# Substitutions in an antibody Fv against a Death-on-curing family protein

The target is a Death-on-curing family protein from Paucilactobacillus.

Target sequence: MNNIIYLTADIVIAINHQIVEINGVPKQKASIKDSKALESLIALPKQTSFGQELYPSMSAKAAIIFIKIIKKHVFADANKRTAVISLLWFLRKNNYNLNVNQKQLADYTLLIAKTDDNQLNYNNIIRWIDERISKTV

Starting Fv, with heavy (HC) and light (LC) chains each numbered sequentially: VH: EVQLVESGGGLVQPGGSLKLSCAASGFTFSIDDAHWVRQASGKGLEWVGRIKDKTDGYATAYAASMRGRLTISRDDSKNTAFLQMNSLKSDDTAMYYCVIQFFIGPSQWGQGTLVTVSS VL: DIVMTQSPLSLSVTPGEPASISCRSSQSVLDSDGFTQLEWYLQKPGQSPQPLIYLVSDRYSGVPDRFSGSGSGTDFTLKIIRVEAEDAGTYYCMQGLQDPLTFGQGTRLEIK

Computed backbone of the complex, before any changes:
């Protein structure tokens, strides 16, 4: 296994807290609605079945975290922005660039958020990320 | 309330040492880089150095003019960064600011702490 | 080092009139995620720099919407639509892309 730097619950909480408390709108609060869901989704990139990773590629690991932060609503506020920043953090810490502009990423995030869970095509999202990442070193 | 507060400044003689602190309240910076920036009276802003977060191994970097005289450290459990300055010279007299550079987001600045190096 | 160059270095404006400050970087400050690491600050006499704009155009919390940032590549602009007396001070641009963080020389804004 490569030496991958993974998101932890504490890191995602810190990201959400910074978004809401530093540059949030009035009435938004940095609080966790579902801490068990947060711990579960943080574990997903390492999940195995029969000794093999369910999310073996960097783009697959990035996608599963990104989707689940958007859809599980683990925070009171800023779940979409937390998902975006967490995705970028994960990729950057593992020496990957995401070659999109801010608008492209925001629009795609909103598309995922508006799509019913049973209509999400995980493989398409993984491919969307895979086509747009490149290794820096 | 979000605050970033520097302390430990004061009057020190040439050749002396001083340790500055930068403490955050109302937010945490354990996942972010901490920088020190200084400004001599009537002058512009000058980067002094930084320390990266734990996932980057707390790697430090220093301005070339200050290398060998500074140590930047942090204690994430206290939400605090430090600047140890040694062999101080009169041209080190300045206001010293702590700057937290968020991964993505607005940088946070403290109010500054004054260091005066004078006989 | 990335050199940040501001113009003008001094500006005198009548209250209610617009002001525009230019900042040029010696090289691109676009990061690997497509974000341009360019910030603007206002420093009033005797005070610390107060943040105005990050990522070229995003206002810090509490900054009035009369402040706007724009630009691309290596050329950036801070605009104040209608200058108020409280806007007086020295404006700095900063690049946050790489060590050392570097600042423009400052633009002193005076209100007539």
């Amino acid at each position: 296994m490569n030496n991958i730097i993974y998101l932890t619950a504490d890191i995602v909480i810190a990201i959400n807290h910074q978004i809401v408390e530093i540059n949030g709108v009035p009435k938004q609060k940095a609080s966790i609605k579902d801490s068990k869901a947060l711990e579960s989704l943080i574990a997903l990139p390492k999940q195995t079945s029969f000794g093999q990773e369910l999310y073996p590629s960097m783009s697959a690991k990035a996608a599963i975290i990104f989707i689940k932060i958007i859809k599980k609503h683990v925070f009171a506020d800023a779940n979409k922005r937390t998902a975006v920043i967490s995705l970028l953090w994960f990729l950057r810490k593992n020496n990957y660039n995401l070659n999109v502009n801010q608008k492209q990423l925001a629009d795609y995030t909103l598309l995922i958020a508006k799509t019913d869970d049973n209509q999400l095509n995980y493989n398409n999202i993984i491919r969307w990320i895979d086509e747009r990442i490149s290794k820096t070193v | 309330e979000v605050q970033l507060v520097e302390s430990g400044g004061g009057l020190v003689q040439p050749g002396g040492s001083l340790k500055l602190s930068c403490a955050a309240s109302g937010f945490t910076f354990s996942i972010d880089d901490a920088h020190w920036v200084r400004q001599a009276s009537g002058k512009g802003l000058e980067w002094v150095g930084r320390i990266k977060d734990k996932t980057d191994g707390y790697a430090t970097a220093y301005a070339a003019s200050m290398r060998g005289r500074l140590t930047i450290s942090r204690d994430d459990s206290k939400n605090t960064a430090f600047l140890q300055m040694n062999s101080l010279k009169s041209d080190d007299t300045a206001m010293y600011y702590c700057v937290i550079q968020f991964f993505i987001g607005p940088s946070q600045w403290g109010q500054g702490t004054l260091v005066t190096v004078s006989s | 080092d990335i050199v940040m160059t501001q113009s003008p270095l001094s500006l005198s404006v009548t209250p209610g009139e617009p002001a525009s400050i230019s900042c040029r970087s010696s090289q691109s400050v676009l990061d690997s995620d497509g974000f341009t690491q360019l910030e603007w600050y206002l420093q009033k006499p005797g005070q610390s720099p107060q943040p105005l704009i990050y990522l070229v155009s995003d206002r810090y919390s509490g900054v009035p919407d009369r402040f706007s940032g724009s630009g691309s590549g290596t050329d950036f602009t801070l605009k104040i639509i209608r200058v108020e007396a409280e806007d007086a001070g020295t404006y700095y641009c900063m690049q946050g892309l790489q060590d050392p963080l570097t600042f423009g020389q400052g633009t002193r804004l005076e209100i007539k």

All structures and binding outcomes here are computed predictions, not experimental measurements.

## 1. LC Q37Y

Here LC Q37Y, in CDR-L1, raises predicted binding. LC Q37 has no stable contact with the target, whereas the longer tyrosine reaches target R92 and forms a hydrogen bond. That bond may contribute, although contacts also shift elsewhere, including a new one from the HC G26 backbone to target H17. This design becomes the parent for the next step.

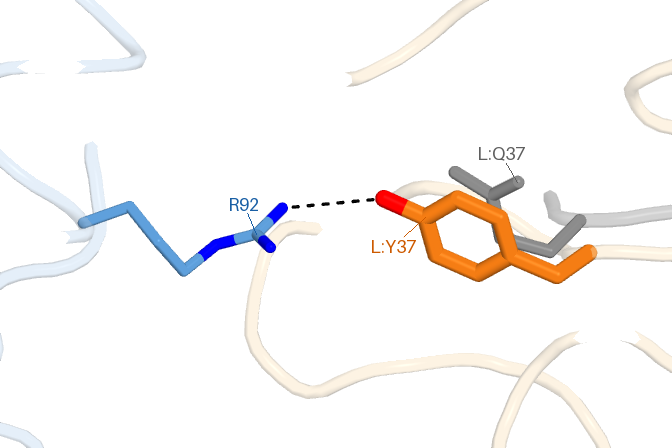
LC Q37Y near target R92, with the old side chain in gray, the new one in orange and target residues in blue. Throughout, dashed lines are the polar contacts of just the one model drawn; a bond that most other predictions lack is treated as absent in the text.

## 2. HC F103P

HC F103P, in CDR-H3, likely makes the Fv a much looser binder than the parent. The phenylalanine lies against I85, L88, W89 and R92 on a target helix, while proline only grazes W89. Proline is probably too small to cover this largely hydrophobic patch, and it may also distort the loop. The parent is retained.

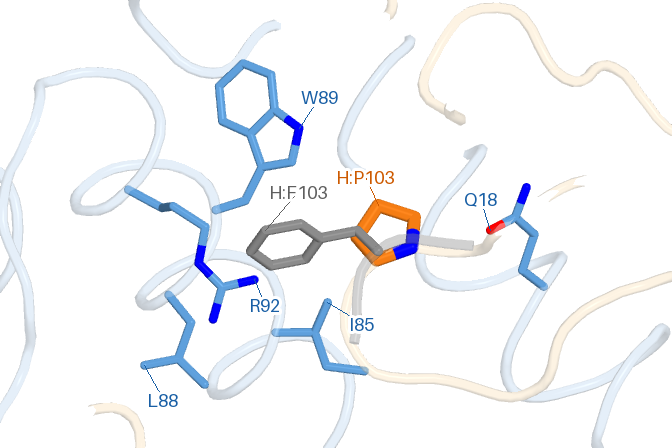
HC F103P with target Q18, I85, L88, W89 and R92.

## 3. LC S32P and D33N

Per the model, LC S32P and D33N together probably enhance recognition of the target. In this stretch of CDR-L1, P32 rests against target N97, replacing a backbone hydrogen bond made by S32. LC N33 exchanges the aspartate's salt bridge with target R92 for a hydrogen bond and also bonds to the backbone of target L98. The adjacent LC G34 gains a backbone hydrogen bond to target Q102.

Proline may stiffen the loop, and an amide can both donate and accept hydrogen bonds, but the two effects cannot be separated. Both substitutions are carried forward.

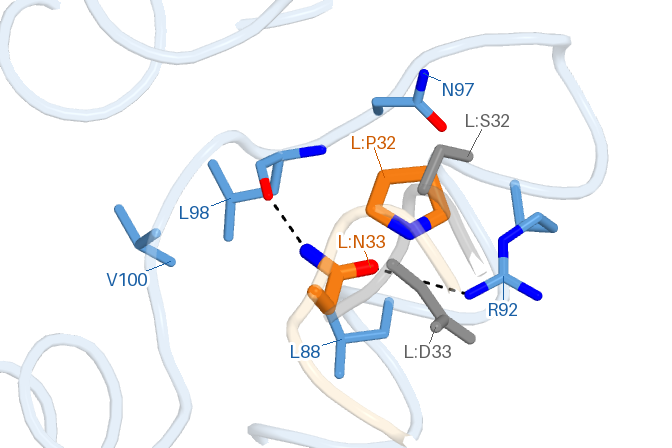
LC S32P and D33N with target L88, R92, N97, L98 and V100, the old binder overlaid on the new pose.

## 4. LC N33E

Here LC N33E lowers predicted binding. Glutamate restores a salt bridge with target R92, keeps a hydrogen bond to the L98 backbone and lies against N97 and L98. These contacts do not explain the decline. One possibility is that a compact, neutral amide fits beside the target backbone better than a longer, charged group. LC N33 stays.

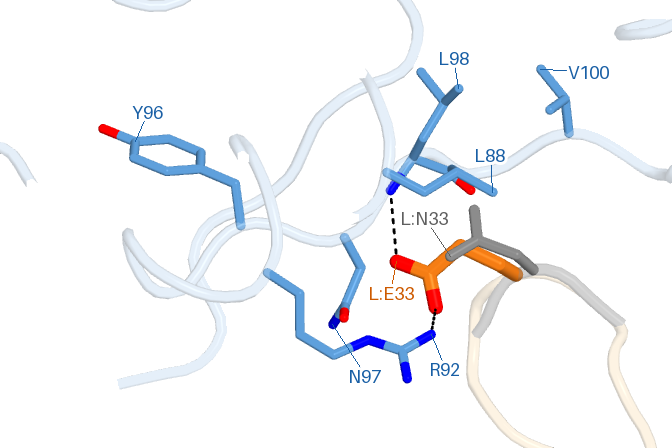
LC N33E with target L88, R92, Y96, N97, L98 and V100.

## 5. HC D53Y

HC D53Y, in CDR-H2, is expected to loosen binding sharply relative to the parent. The aspartate forms a salt bridge with target K93. Tyrosine contacts and hydrogen-bonds to both W89 and K93, but it carries no charge, and the nearby HC T55 loses its own hydrogen bond to K93. The lysine appears to favor a small acidic partner over added aromatic surface. The substitution is dropped.

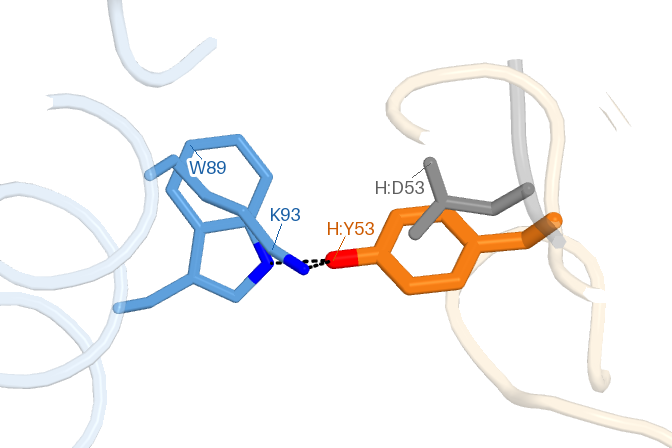
HC D53Y with target W89 and K93.

## 6. LC F35Y

Per the model, LC F35Y probably improves recognition of the target. Both rings sit against target L88 and Q102 from the same CDR-L1 position, so the contacts offer no clear explanation. Tyrosine preserves the aromatic surface, and its hydroxyl may suit a site bordered by a polar glutamine, although no new hydrogen bond appears. This design becomes the parent.

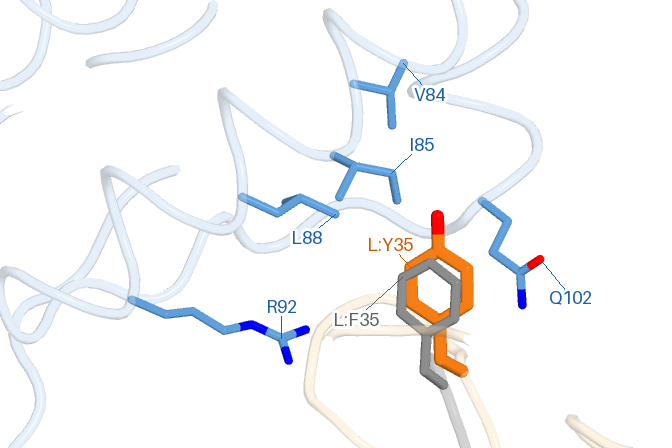
LC F35Y with target V84, I85, L88, R92 and Q102.

## 7. HC F102G

Here HC F102G, in CDR-H3, reduces predicted binding. The phenylalanine covers Q18 and I22, one turn apart on a target helix, while glycine makes only marginal contact with Q18. Removing the ring probably leaves this surface exposed and may make the loop more flexible. The parent is unchanged.

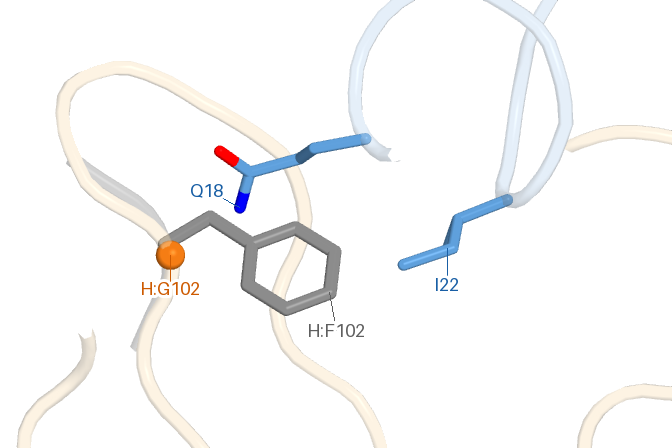
HC F102G with target Q18 and I22.

## 8. HC D32Y and F103L

HC D32Y and F103L together likely make the Fv neither tighter nor looser than the parent. In CDR-H1, Y32 lies against target Q18 in place of the aspartate's hydrogen bond. HC L103 keeps contact with target L88, W89 and R92 but does not reach I85.

Leucine may be large enough to do most of the phenylalanine's work, though a gain at one position could mask a loss at the other. Neither substitution is kept.

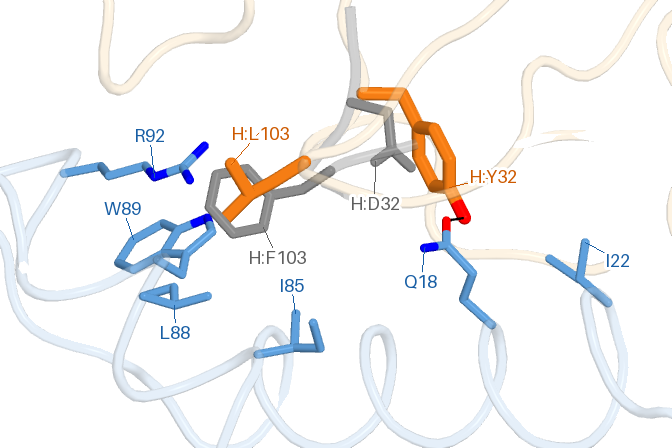
HC D32Y and F103L with target Q18, I22, I85, L88, W89 and R92.

## 9. HC P106K

Per the model, HC P106K probably impairs recognition of the target. This CDR-H3 proline only brushes target I22, whereas lysine contacts I22 and N23 and hydrogen-bonds to the I22 backbone. However, HC I104 shifts from target L88 toward Q18 and I19, and LC N33 loses its bonds to target R92 and the V100 backbone. The local gain may therefore come at the cost of a rearranged interface. Proline is retained.

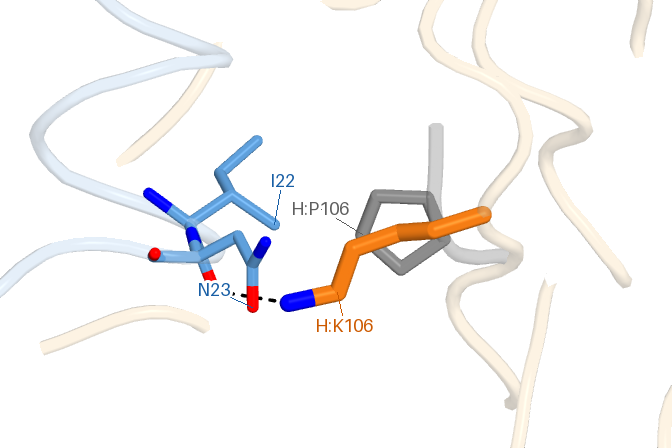
HC P106K with target I22 and N23.

## 10. HC P106I

Here HC P106I weakens predicted binding. Like lysine, isoleucine makes more contact with target I22 and N23 than proline does, and HC I104 again leaves target L88 for Q18 and I19. Because a charged and a hydrophobic replacement behave alike, proline probably matters through its restraint on the shape of CDR-H3. The parent stands.

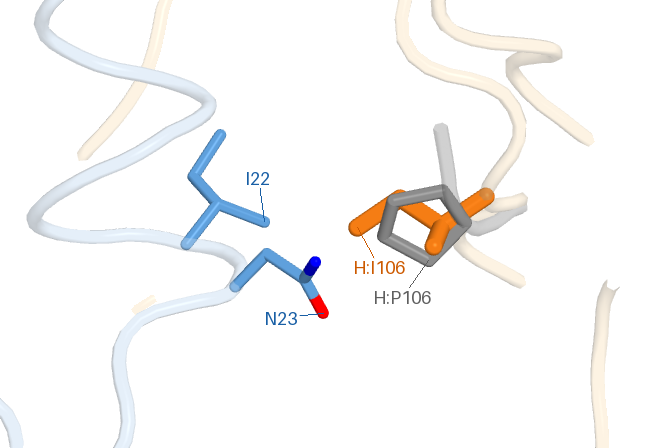
HC P106I with target I22 and N23.

## 11. LC Y37D

LC Y37D likely makes the Fv a tighter binder than the parent. The tyrosine's hydrogen bond to target R92 disappears, and aspartate makes no stable contact of its own. LC Y35 gains contact with target I85, while several other contacts are lost, including HC I104 with target L88.

The bond introduced in step 1 is thus dispensable in this background. Aspartate may attract R92 from a distance or let neighboring side chains settle, but the contacts do not establish a cause. LC D37 is carried forward.

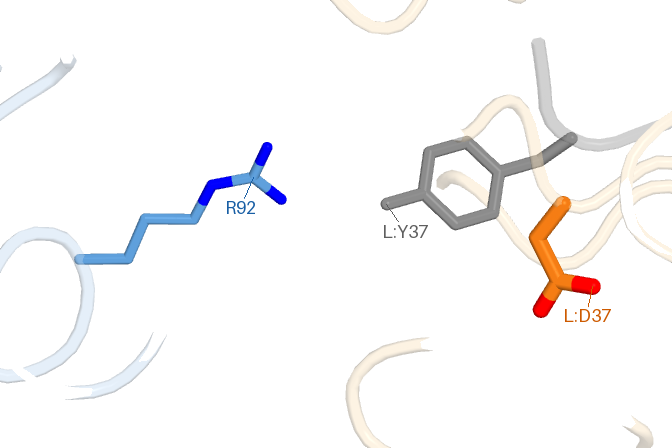
LC Y37D with target R92.

## 12. LC N33G and Y60H

Per the model, LC N33G and Y60H together probably impair recognition severely. In the parent, LC N33 lies against target L88 and hydrogen-bonds to R92 and to the backbones of L98, V100 and Q102. Glycine leaves only faint contacts. Position 60, in CDR-L2, is peripheral as either residue, with tyrosine grazing target N23 and histidine grazing I22 and N23.

Loss of the asparagine's network is the more plausible cause, although neither substitution is tested alone. Both are discarded.

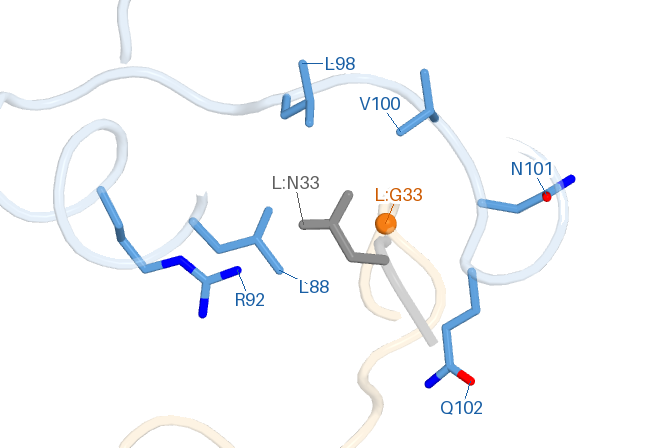
LC N33G with target L88, R92, L98, V100, N101 and Q102.

## 13. HC F103V and LC Y60H

Here HC F103V with LC Y60H greatly lowers predicted binding. Valine retains target W89 but gives up I85, L88 and R92, and LC H60 loses the tyrosine's slight contact with target N23. The pattern at HC 103 suggests a size requirement, since leucine spans most of the patch while valine and proline do not. LC Y60H is also present in step 12, however, and may share responsibility. Neither is adopted.

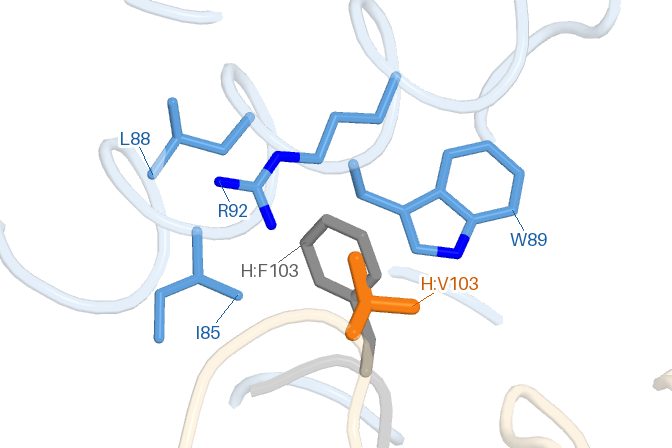
HC F103V with target I85, L88, W89 and R92.

## 14. HC D53Y and LC S61D

HC D53Y with LC S61D is expected to give a far looser binder than the parent. As in step 5, tyrosine hydrogen-bonds to target W89 and K93, but the salt bridge and the HC T55 bond to K93 are lost. In CDR-L2, the backbone hydrogen bond from S61 to target N23 also disappears. HC D53Y alone causes a large predicted loss in an earlier parent, so it could account for this result, and the effect of LC S61D remains unknown. The parent is kept.

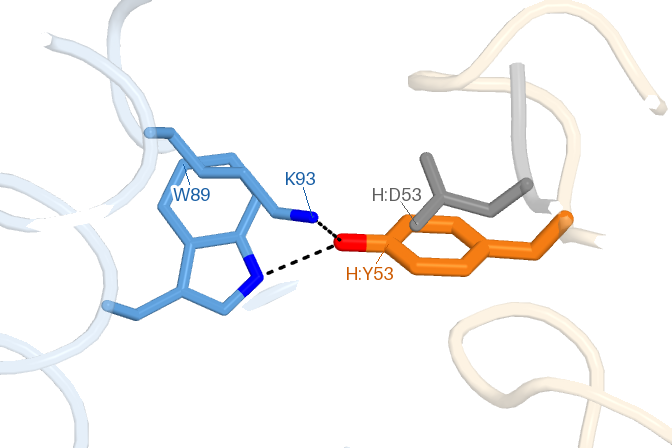
HC D53Y with target W89 and K93.

## Final design

The best design comes from step 11 and carries LC S32P, D33N, F35Y and Y37D, with the HC unchanged. It is predicted to bind far better than the starting Fv, and its interface is modelled with confidence.

Final sequence: VH: EVQLVESGGGLVQPGGSLKLSCAASGFTFSIDDAHWVRQASGKGLEWVGRIKDKTDGYATAYAASMRGRLTISRDDSKNTAFLQMNSLKSDDTAMYYCVIQFFIGPSQWGQGTLVTVSS VL: DIVMTQSPLSLSVTPGEPASISCRSSQSVLDPNGYTDLEWYLQKPGQSPQPLIYLVSDRYSGVPDRFSGSGSGTDFTLKIIRVEAEDAGTYYCMQGLQDPLTFGQGTRLEIK

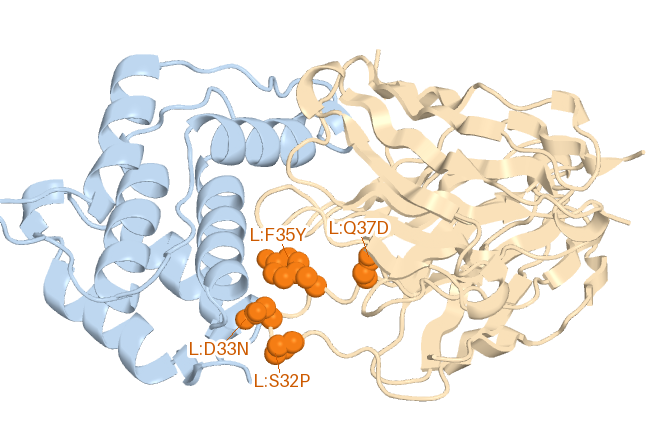
The final complex, with the target in pale blue, the binder in pale orange and side chains that differ from the start as orange spheres.

## What the predictions favor

On the target helix bearing I85, L88, W89 and R92, the predictions favor a large hydrophobic side chain at HC 103, with phenylalanine the best supported, and tyrosine at LC 35. Target K93 is best met by the acidic HC D53, alongside HC T55 and D56. Target R92 pairs with LC D31, while a neutral asparagine at LC 33 links it to the backbone around target L98 and V100. Aspartate is preferred at LC 37 despite making no stable contact. On the helix bearing target Q18 and I22, the predictions favor the ring of HC F102, with proline retained at HC 106.

They disfavor small residues at HC 102 and 103, tyrosine at HC 53, lysine or isoleucine at HC 106, and glutamate or, less certainly, glycine at LC 33. Added contacts are a poor guide to predicted binding when they displace a charge pair or disturb neighboring residues.